# An antibody Fv against an IS110-like transposase domain

A phenylalanine in the target's N-terminal loop is the most distinctive residue of this site, and the starting antibody gathers heavy-chain side chains around it. The target is a bacterial transposase IS110-like N-terminal domain-containing protein, possibly just one domain of it.

Target sequence: MNFGPVAGIDVSKSFSDMCILSPDNQIFAQTKIYHDSTSMKHAEALLKKAADAFGSRPAVVMEATSHYHLSLFQFFSDCGYDVLVVNPLQSSSMKDFSI

Starting design: VH: QVQLVQSGAEVKKPGSSVKVSCKSSGGTFSYQVFSWVRQAPGQGLDWMGGIYVRNGKTAYAQKFQGRVTISADIFSNTAYMELNSLTSEDTAVYFCARRRADLSIAALAVWGQGTTVTVSS VL: QSALTQPPAVSGTPGQRVTISCSGSDSNPGIGNVNWYQQFPGTAPKLLIYSNRNRPSVVPDRFSGSKSGTSASLAISGLQSEDEAEYYCAAAMALLGIPVFGGGTQLTVL

The predicted pose of the binder on its target:
Amino acid sequence: MNFGPVAGIDVSKSFSDMCILSPDNQIFAQTKIYHDSTSMKHAEALLKKAADAFGSRPAVVMEATSHYHLSLFQFFSDCGYDVLVVNPLQSSSMKDFSI
Amino acid sequence: QVQLVQSGAEVKKPGSSVKVSCKSSGGTFSYQVFSWVRQAPGQGLDWMGGIYVRNGKTAYAQKFQGRVTISADIFSNTAYMELNSLTSEDTAVYFCARRRADLSIAALAVWGQGTTVTVSS
Amino acid sequence: QSALTQPPAVSGTPGQRVTISCSGSDSNPGIGNVNWYQQFPGTAPKLLIYSNRNRPSVVPDRFSGSKSGTSASLAISGLQSEDEAEYYCAAAMALLGIPVFGGGTQLTVL
């Protein structure tokens, strides 16, 4: 259940895919994150656009991976976003997060 | 600048219901997410449920599911929480709270003053 | 039972630095970022820290937050008698935008 926009991040070794969903689960924006400063700042700019459109910052959701998610977690947390890291073993019961 | 003003204290008998109001001033009401949080005497904070005013979507904590109804009236800029089938264990202070648009959605930045509900036989 | 564990009480003397811990379960890495609230007796909670270490501008900079893994901490430097209050951590545990509160920590200033 969503109380606002949600950004789902599919984390992998080389890059991540981010999809921002409206509160009504419609795709607002998509981008790739290559884990460098430029692409992370671009991803945040899209999150800000979603915040302006829907009146609140998106919550950021990513799966725990070995360690590839840690830089993204730290970056978006330091920007002030709410970041939720989900356990992959629990993801089947949480597939209705619309990611 | 944003304020939440709640209705006054209530004394209720077991088996009855209570409806607490939370009037919002400042900001755009339709973009708001309201949460209701209660605190029994000497106890911690307990999230009851919330509403996204824009689409009327609600969520409730499992322990209150079936007994609580949360609503909002955009014409009066007021959120409501109704709790039915009261017992003495429902004696608590009931807070409304909301987020600020520039913070994370989980951050409850603005709180009402609280409404004391006493359930006594 | 709260899924976030806080010590029930901590104490300090004026001028000290004190910390209040907030621990989640290792089996539930779905604990999101941590927010901190201050509550004085008879009043509503007040947001101190959001998203682990971000501070609203109205909150003094002697309050700071941190998070490592499933553990979070609130630090109060230069402790003052007016800091005597109840402190709560909170996090989104299962659903976005739905906070789960820790049990609370009473801070006593000696």

H: and L: mark the binder's heavy and light chains, and unprefixed residues belong to the target. Numbering runs sequentially along each chain and follows no antibody scheme. Every structure and binding outcome here is computed by a prediction model, and none is measured.

At the start, H:Val33, H:Tyr52 and H:Ala59 lie against that phenylalanine, Phe3, while H:Arg99 hydrogen-bonds to its backbone. CDR-H3 continues past Arg57, Ala59 and Asp82, and the light chain meets the stretch from Ser77 to Tyr81. Each step modifies the running best and is compared with it.

## 1. L:N28S

L:Asn28, in CDR-L1, only grazes Gln90. With serine in its place, predicted binding is essentially unchanged, and the starting design remains the running best. The serine makes no lasting contact, which suggests that this position contributes little.

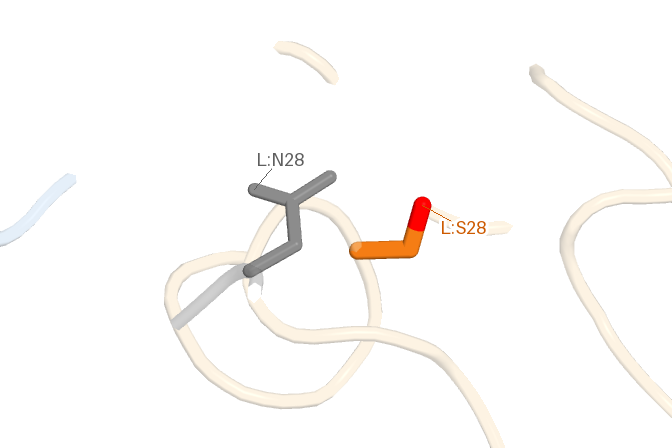
L:N28S, with the old binder laid onto the new pose and no target residue near enough to draw; close-ups show the old side chain in gray, the new one in orange and target residues in blue. Each close-up shows one of several predicted models, with close polar atoms joined by dashes; only those that persist from model to model count as bonds in the text.

## 2. L:N54R

L:Asn54, in CDR-L2, brushes Ser77, Asp78, Cys79 and Gly80 at the end of a helix. Arginine here is predicted to impair binding and is dropped. The variant has no reliable pose to inspect. Although Asp78 offers an opposite charge, it already pairs with L:Arg53, and another long cation may fit poorly.

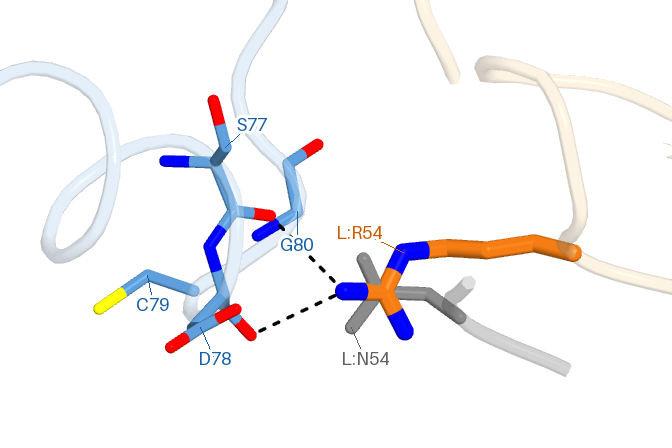
L:N54R beside Ser77, Asp78, Cys79 and Gly80.

## 3. H:Y31K

H:Tyr31, in CDR-H1, rests on Gly55. The lysine variant ranks better and becomes the running best.

H:Lys31 keeps that contact, adds Ala53 and hydrogen-bonds to the Asp52 backbone. Carbonyls are exposed at the C-terminal end of a helix, so a flexible, positive side chain plausibly suits this spot. Nearby, H:Arg54 gains contact with Phe54 and H:Ala101 with Gly55, while L:Ser51 trades a backbone hydrogen bond at Gly80 for one at Ser77.

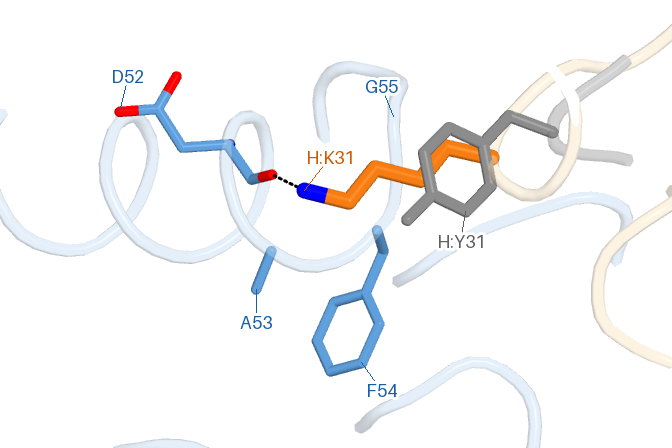
H:Y31K with Asp52, Ala53, Phe54 and Gly55.

## 4. H:S104D

H:Ser104, in CDR-H3, sits against Asp82. Predicted binding is far weaker with aspartate, so serine stays. The model cannot place this variant with confidence. Repulsion from Asp82 is one possible cause, and the larger side chain is another.

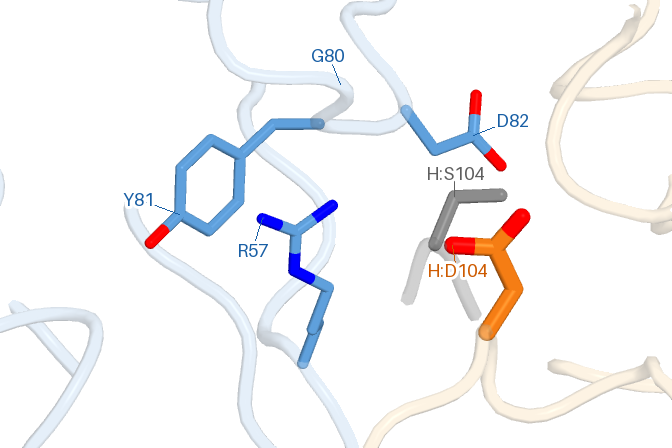
H:S104D among Arg57, Gly80, Tyr81 and Asp82.

## 5. H:S104Q

The same serine, next to Asp82, now becomes glutamine. This variant ranks far worse and is discarded, again without a dependable pose. Because glutamine is neutral, charge alone cannot account for both results. Limited room is the likelier common cause.

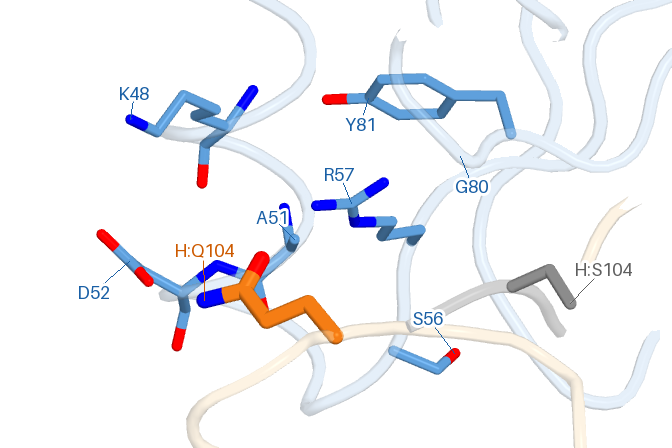
H:S104Q laid onto the earlier design's pose, near Ser56, Arg57, Gly80 and Tyr81.

## 6. H:L103Y

H:Leu103, in CDR-H3, makes only glancing contact with Arg57 and Gly80. Tyrosine is predicted to improve binding by a large margin and is carried forward. It touches the same residues just as lightly, so the contacts do not explain the gain. The ring might steady the loop's conformation, but that is conjecture.

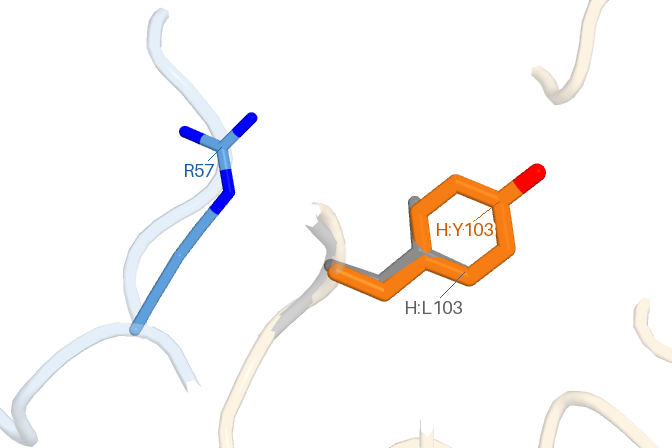
H:L103Y next to Arg57.

## 7. H:A106M

H:Ala106, further along CDR-H3, just reaches Asp82. The methionine variant is expected to be a much weaker binder and is set aside. No trustworthy pose emerges. A long side chain may crowd the loop, as light contact with the target need not mean spare room.

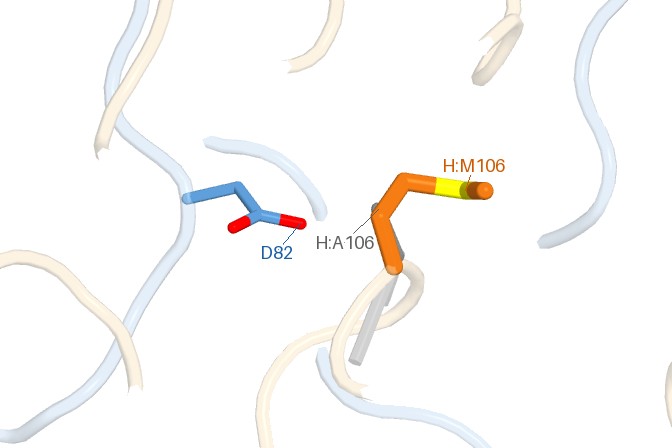
H:A106M next to Asp82.

## 8. H:I105Y and L:L96M

In the running best, H:Ile105 of CDR-H3 lies against Gly4, Ser56, Ala59 and Asp82, and L:Leu96 of CDR-L3 skims Met1, Phe3 and Ile99. Together, the substitutions rank better, and both are kept.

H:Tyr105 exchanges Ser56 for Phe3 and Pro58 while holding the other contacts, and L:Met96 settles onto Phe3. H:Tyr52 picks up Gly4, although L:Asn33 loses Val83. Fuller nonpolar packing around Phe3 is a likely reason for the gain, but neither substitution can be credited separately.

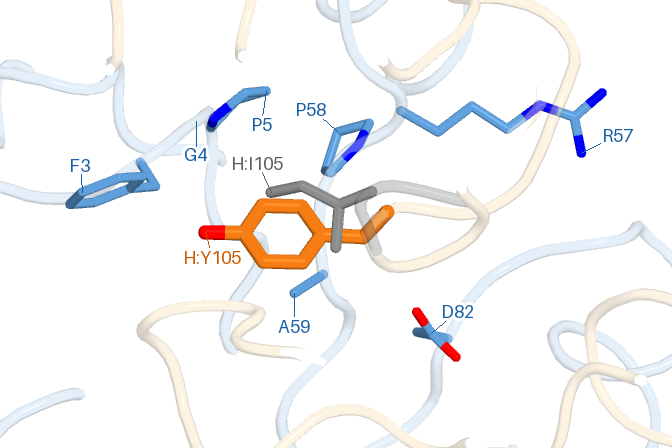
H:I105Y among Phe3, Gly4, Pro58, Ala59 and Asp82.

## 9. H:Y52W and H:S104L

H:Tyr52, in CDR-H2, covers Phe3, Gly4 and Pro23 and hydrogen-bonds to the Phe54 backbone. H:Ser104 now rests on Tyr81. Predicted binding is much weaker with tryptophan and leucine, and neither is retained. The pose is too uncertain to read. Leucine fits the pattern of poorly tolerated bulk at H:104, but tryptophan may share the blame.

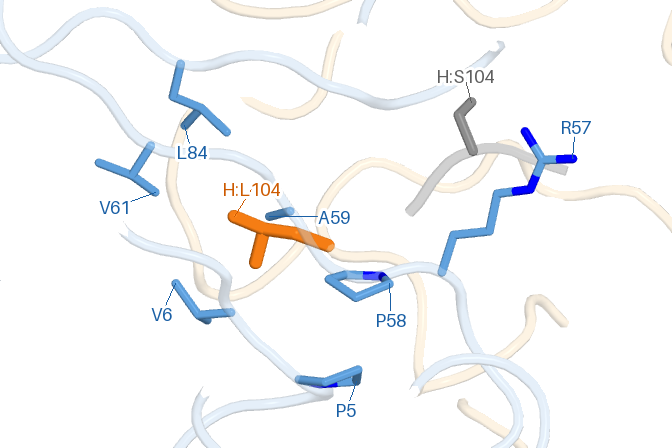
H:S104L laid onto the earlier design's pose, near Arg57, Pro58, Ala59 and Leu84.

## 10. H:S104R and L:S51Q

H:Ser104 contacts Tyr81, while L:Ser51 of CDR-L2 lies on Gly80 and hydrogen-bonds to the backbones of Ser77 and Tyr81. Replacing both is predicted to impair binding severely, so the serines remain. No credible pose is found. Either longer side chain could push the partners apart, and their effects cannot be separated.

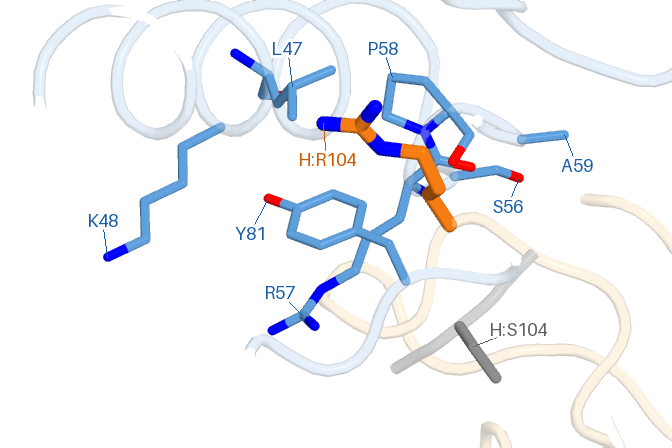
H:S104R laid onto the earlier design's pose, near Ser56, Arg57, Pro58 and Tyr81.

## 11. H:Y52F and H:R54W

H:Tyr52 touches Phe3, Gly4 and Pro23 and bonds to the Phe54 backbone. Its CDR-H2 neighbour H:Arg54 leans on Phe54 and forms a salt bridge with Asp24. The double variant ranks worse and is not adopted.

Both new rings preserve the packing, and H:Lys31 gains a hydrogen bond to the Ala53 backbone. However, the tyrosine's hydrogen bond and the salt bridge are gone, and either loss could account for the decline.

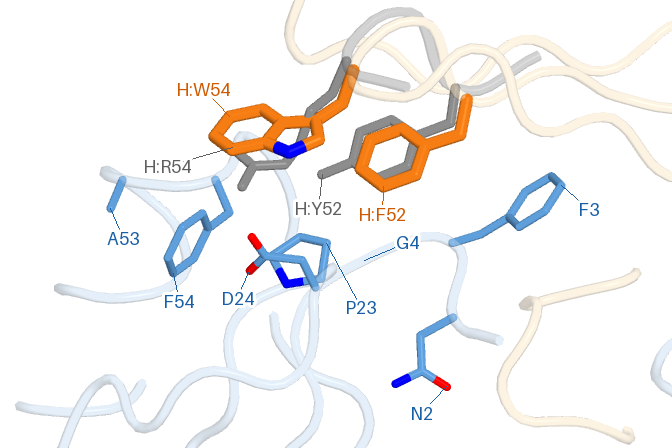
H:Y52F and H:R54W with Phe3, Gly4, Pro23, Asp24 and Phe54.

## 12. H:Y52R

Here H:Tyr52 changes alone, from its place against Phe3, Gly4, Pro23 and the Phe54 backbone. With arginine, the design is expected to be a far weaker binder, and tyrosine stays.

H:Arg52 keeps Phe3 and Pro23 and forms a salt bridge with Asp24, to which H:Asn55 also hydrogen-bonds. But it gives up Gly4 and the Phe54 bond, H:Arg54 loses both Asp24 and Phe54, and H:Lys31 leaves Gly55. The new salt bridge seems merely to displace an existing one while disturbing the surrounding contacts.

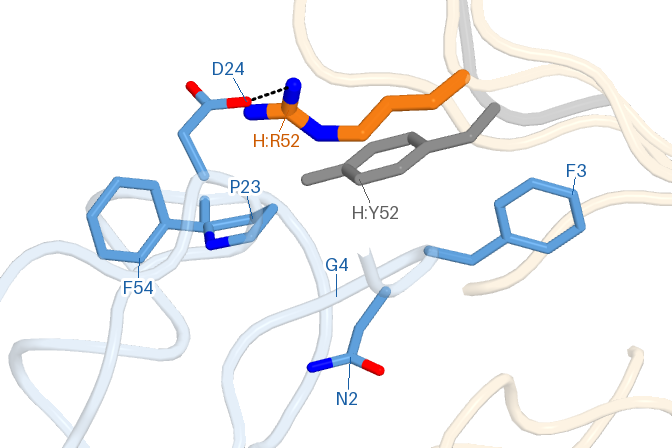
H:Y52R with Phe3, Gly4, Pro23, Asp24 and Phe54.

## 13. H:Y103E

H:Tyr103 lightly touches Arg57 and Gly80. The glutamate variant ranks far worse and is rejected. Its pose is unreliable, so there is no evidence of pairing with Arg57. Tyrosine outranks both leucine and glutamate here, which points to a role for the ring or its hydroxyl that the contacts do not reveal.

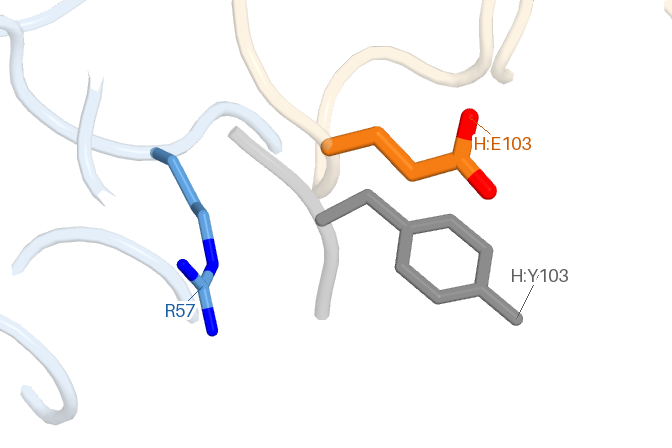
H:Y103E next to Arg57.

## 14. H:S104A and L:N54L

H:Ser104 lies against Tyr81, and in the running best L:Asn54 hydrogen-bonds to the Ser77 backbone. With alanine and leucine, predicted binding is weaker, and the pair is dropped.

H:Ala104 only skirts Arg57, Gly80, Tyr81 and Asp82, while L:Leu54 stays loosely beside the helix end without the hydrogen bond. Either change could be responsible. Unlike the variants with larger residues at H:104, this one keeps a readable pose, consistent with a size limit there.

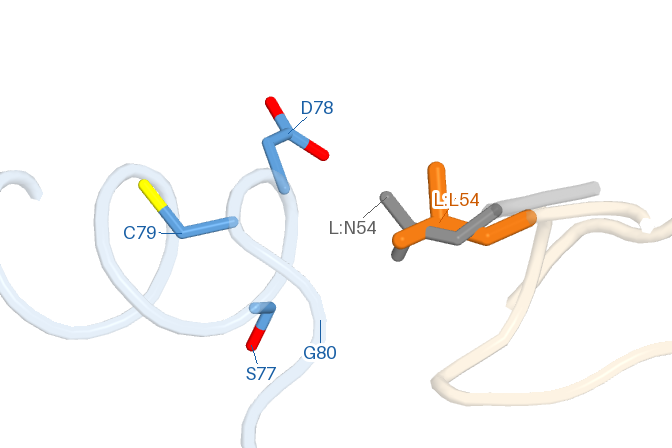
L:N54L beside Ser77, Asp78, Cys79 and Gly80.

## 15. H:Y52H and L:Y50F

H:Tyr52 spans Phe3, Gly4, Pro23 and the Phe54 backbone, and the framework residue L:Tyr50 lies on Gly80. These substitutions are predicted to impair binding and are not carried forward.

L:Phe50 holds Gly80, but H:His52 retains only Phe3. H:Arg54 loses Asp24 and Phe54, although H:Lys31 gains a bond to the Ala53 backbone. The losses cluster around the smaller histidine ring, making it the likelier cause, though it is not tested alone.

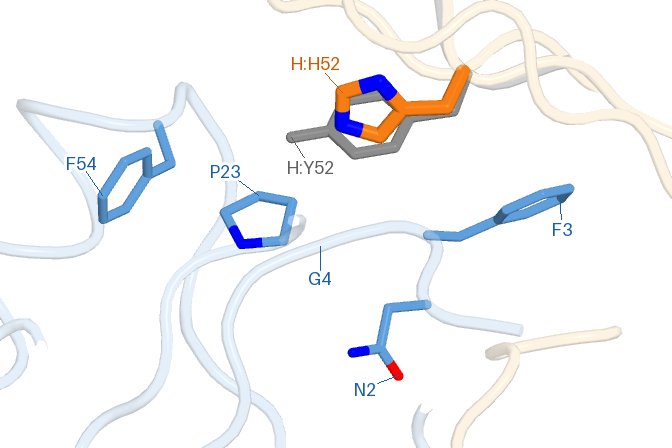
H:Y52H with Phe3, Gly4, Pro23 and Phe54.

## 16. H:D102E

H:Asp102, in CDR-H3, hydrogen-bonds to Arg57 through its own backbone. Glutamate ranks about the same, and the running best stands. The bond persists, as suits an interaction that does not use the side chain. H:Ala101 swaps its Gly55 contact for a backbone hydrogen bond to Arg57.

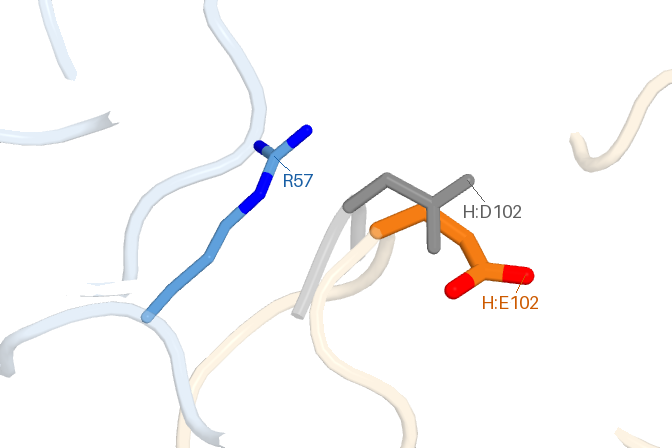
H:D102E next to Arg57.

## 17. L:Y50I

L:Tyr50 rests on Gly80. Isoleucine is predicted to impair binding greatly, so it is discarded. It hardly reaches Gly80, and L:Met96 loses Phe3 while L:Leu95 gains Leu84. Glycine exposes its backbone to a flat ring, and a shorter, branched side chain probably cannot supply the contact that tyrosine and phenylalanine both make.

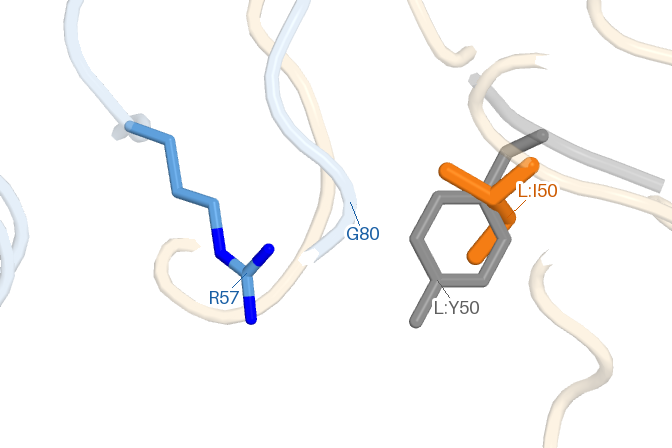
L:Y50I with Arg57 and Gly80.

## 18. H:T58L

H:Thr58, in CDR-H2, makes marginal contact with Phe3. Leucine leaves predicted binding about where it was and is not kept. It comes no closer to packing on Phe3, so its side chain probably contributes little. New contacts of H:Lys57 with Asn2 and L:Leu95 with Phe97 bring no evident benefit.

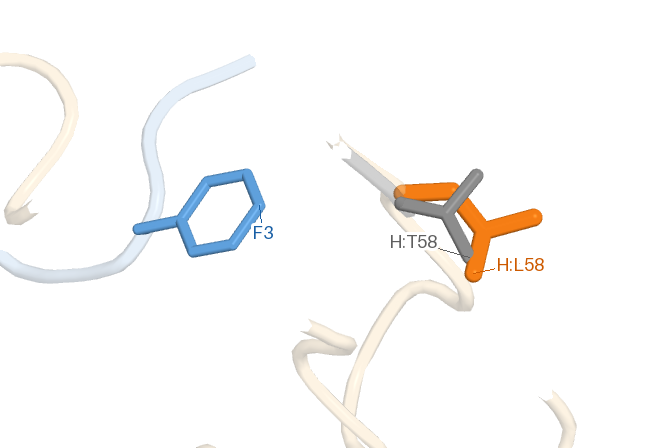
H:T58L next to Phe3.

## The best design

The overall best is the design from step 8, carrying H:Y31K, H:L103Y, H:I105Y and L:L96M. It ranks far better than the start, and its interface is predicted with confidence.

Final design: VH: QVQLVQSGAEVKKPGSSVKVSCKSSGGTFSKQVFSWVRQAPGQGLDWMGGIYVRNGKTAYAQKFQGRVTISADIFSNTAYMELNSLTSEDTAVYFCARRRADYSYAALAVWGQGTTVTVSS VL: QSALTQPPAVSGTPGQRVTISCSGSDSNPGIGNVNWYQQFPGTAPKLLIYSNRNRPSVVPDRFSGSKSGTSASLAISGLQSEDEAEYYCAAAMALMGIPVFGGGTQLTVL

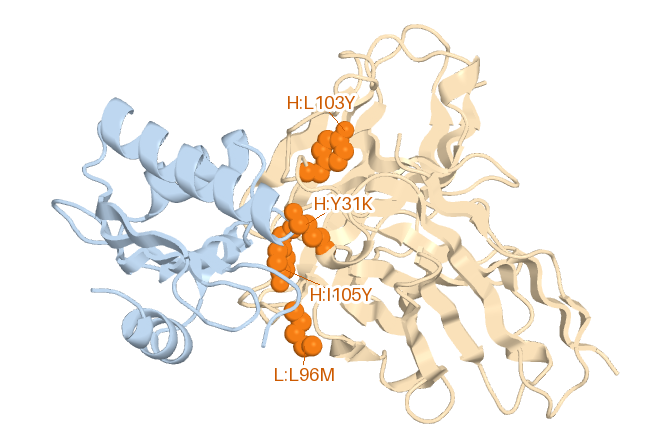
The whole final complex, with the target in pale blue, the binder in pale orange and side chains that differ from the start as orange spheres.

## What the predictions favor

The predictions favor enclosing Phe3 with aromatic and nonpolar side chains: H:Val33, H:Tyr52, H:Ala59, H:Tyr105 and L:Met96, the last two supported only as a pair. Tyrosine suits H:52 because it combines packing with a bond to the Phe54 backbone, and every variant replacing it ranks worse. Positive side chains line this patch, with H:Lys31 at the Asp52 helix end, H:Arg54 at Asp24 and H:Arg99 at Ser56 and the Phe3 backbone.

In CDR-H3, the model prefers tyrosine at H:103, for reasons the contacts leave open, and small residues at H:104 and H:106. On the light chain, it favors a ring at L:50 over Gly80. The compact polar residues L:Asn33, L:Ser51 and L:Asn54 bond to the Ser77 to Asp82 stretch, and L:Arg53 pairs with Asp78.

The changes to avoid are added bulk at H:104 or H:106, isoleucine in place of the L:50 ring, and charges introduced simply because an opposite charge lies nearby, as at H:52, H:103 and L:54. The substitutions tried at L:28, H:58 and H:102 make little predicted difference.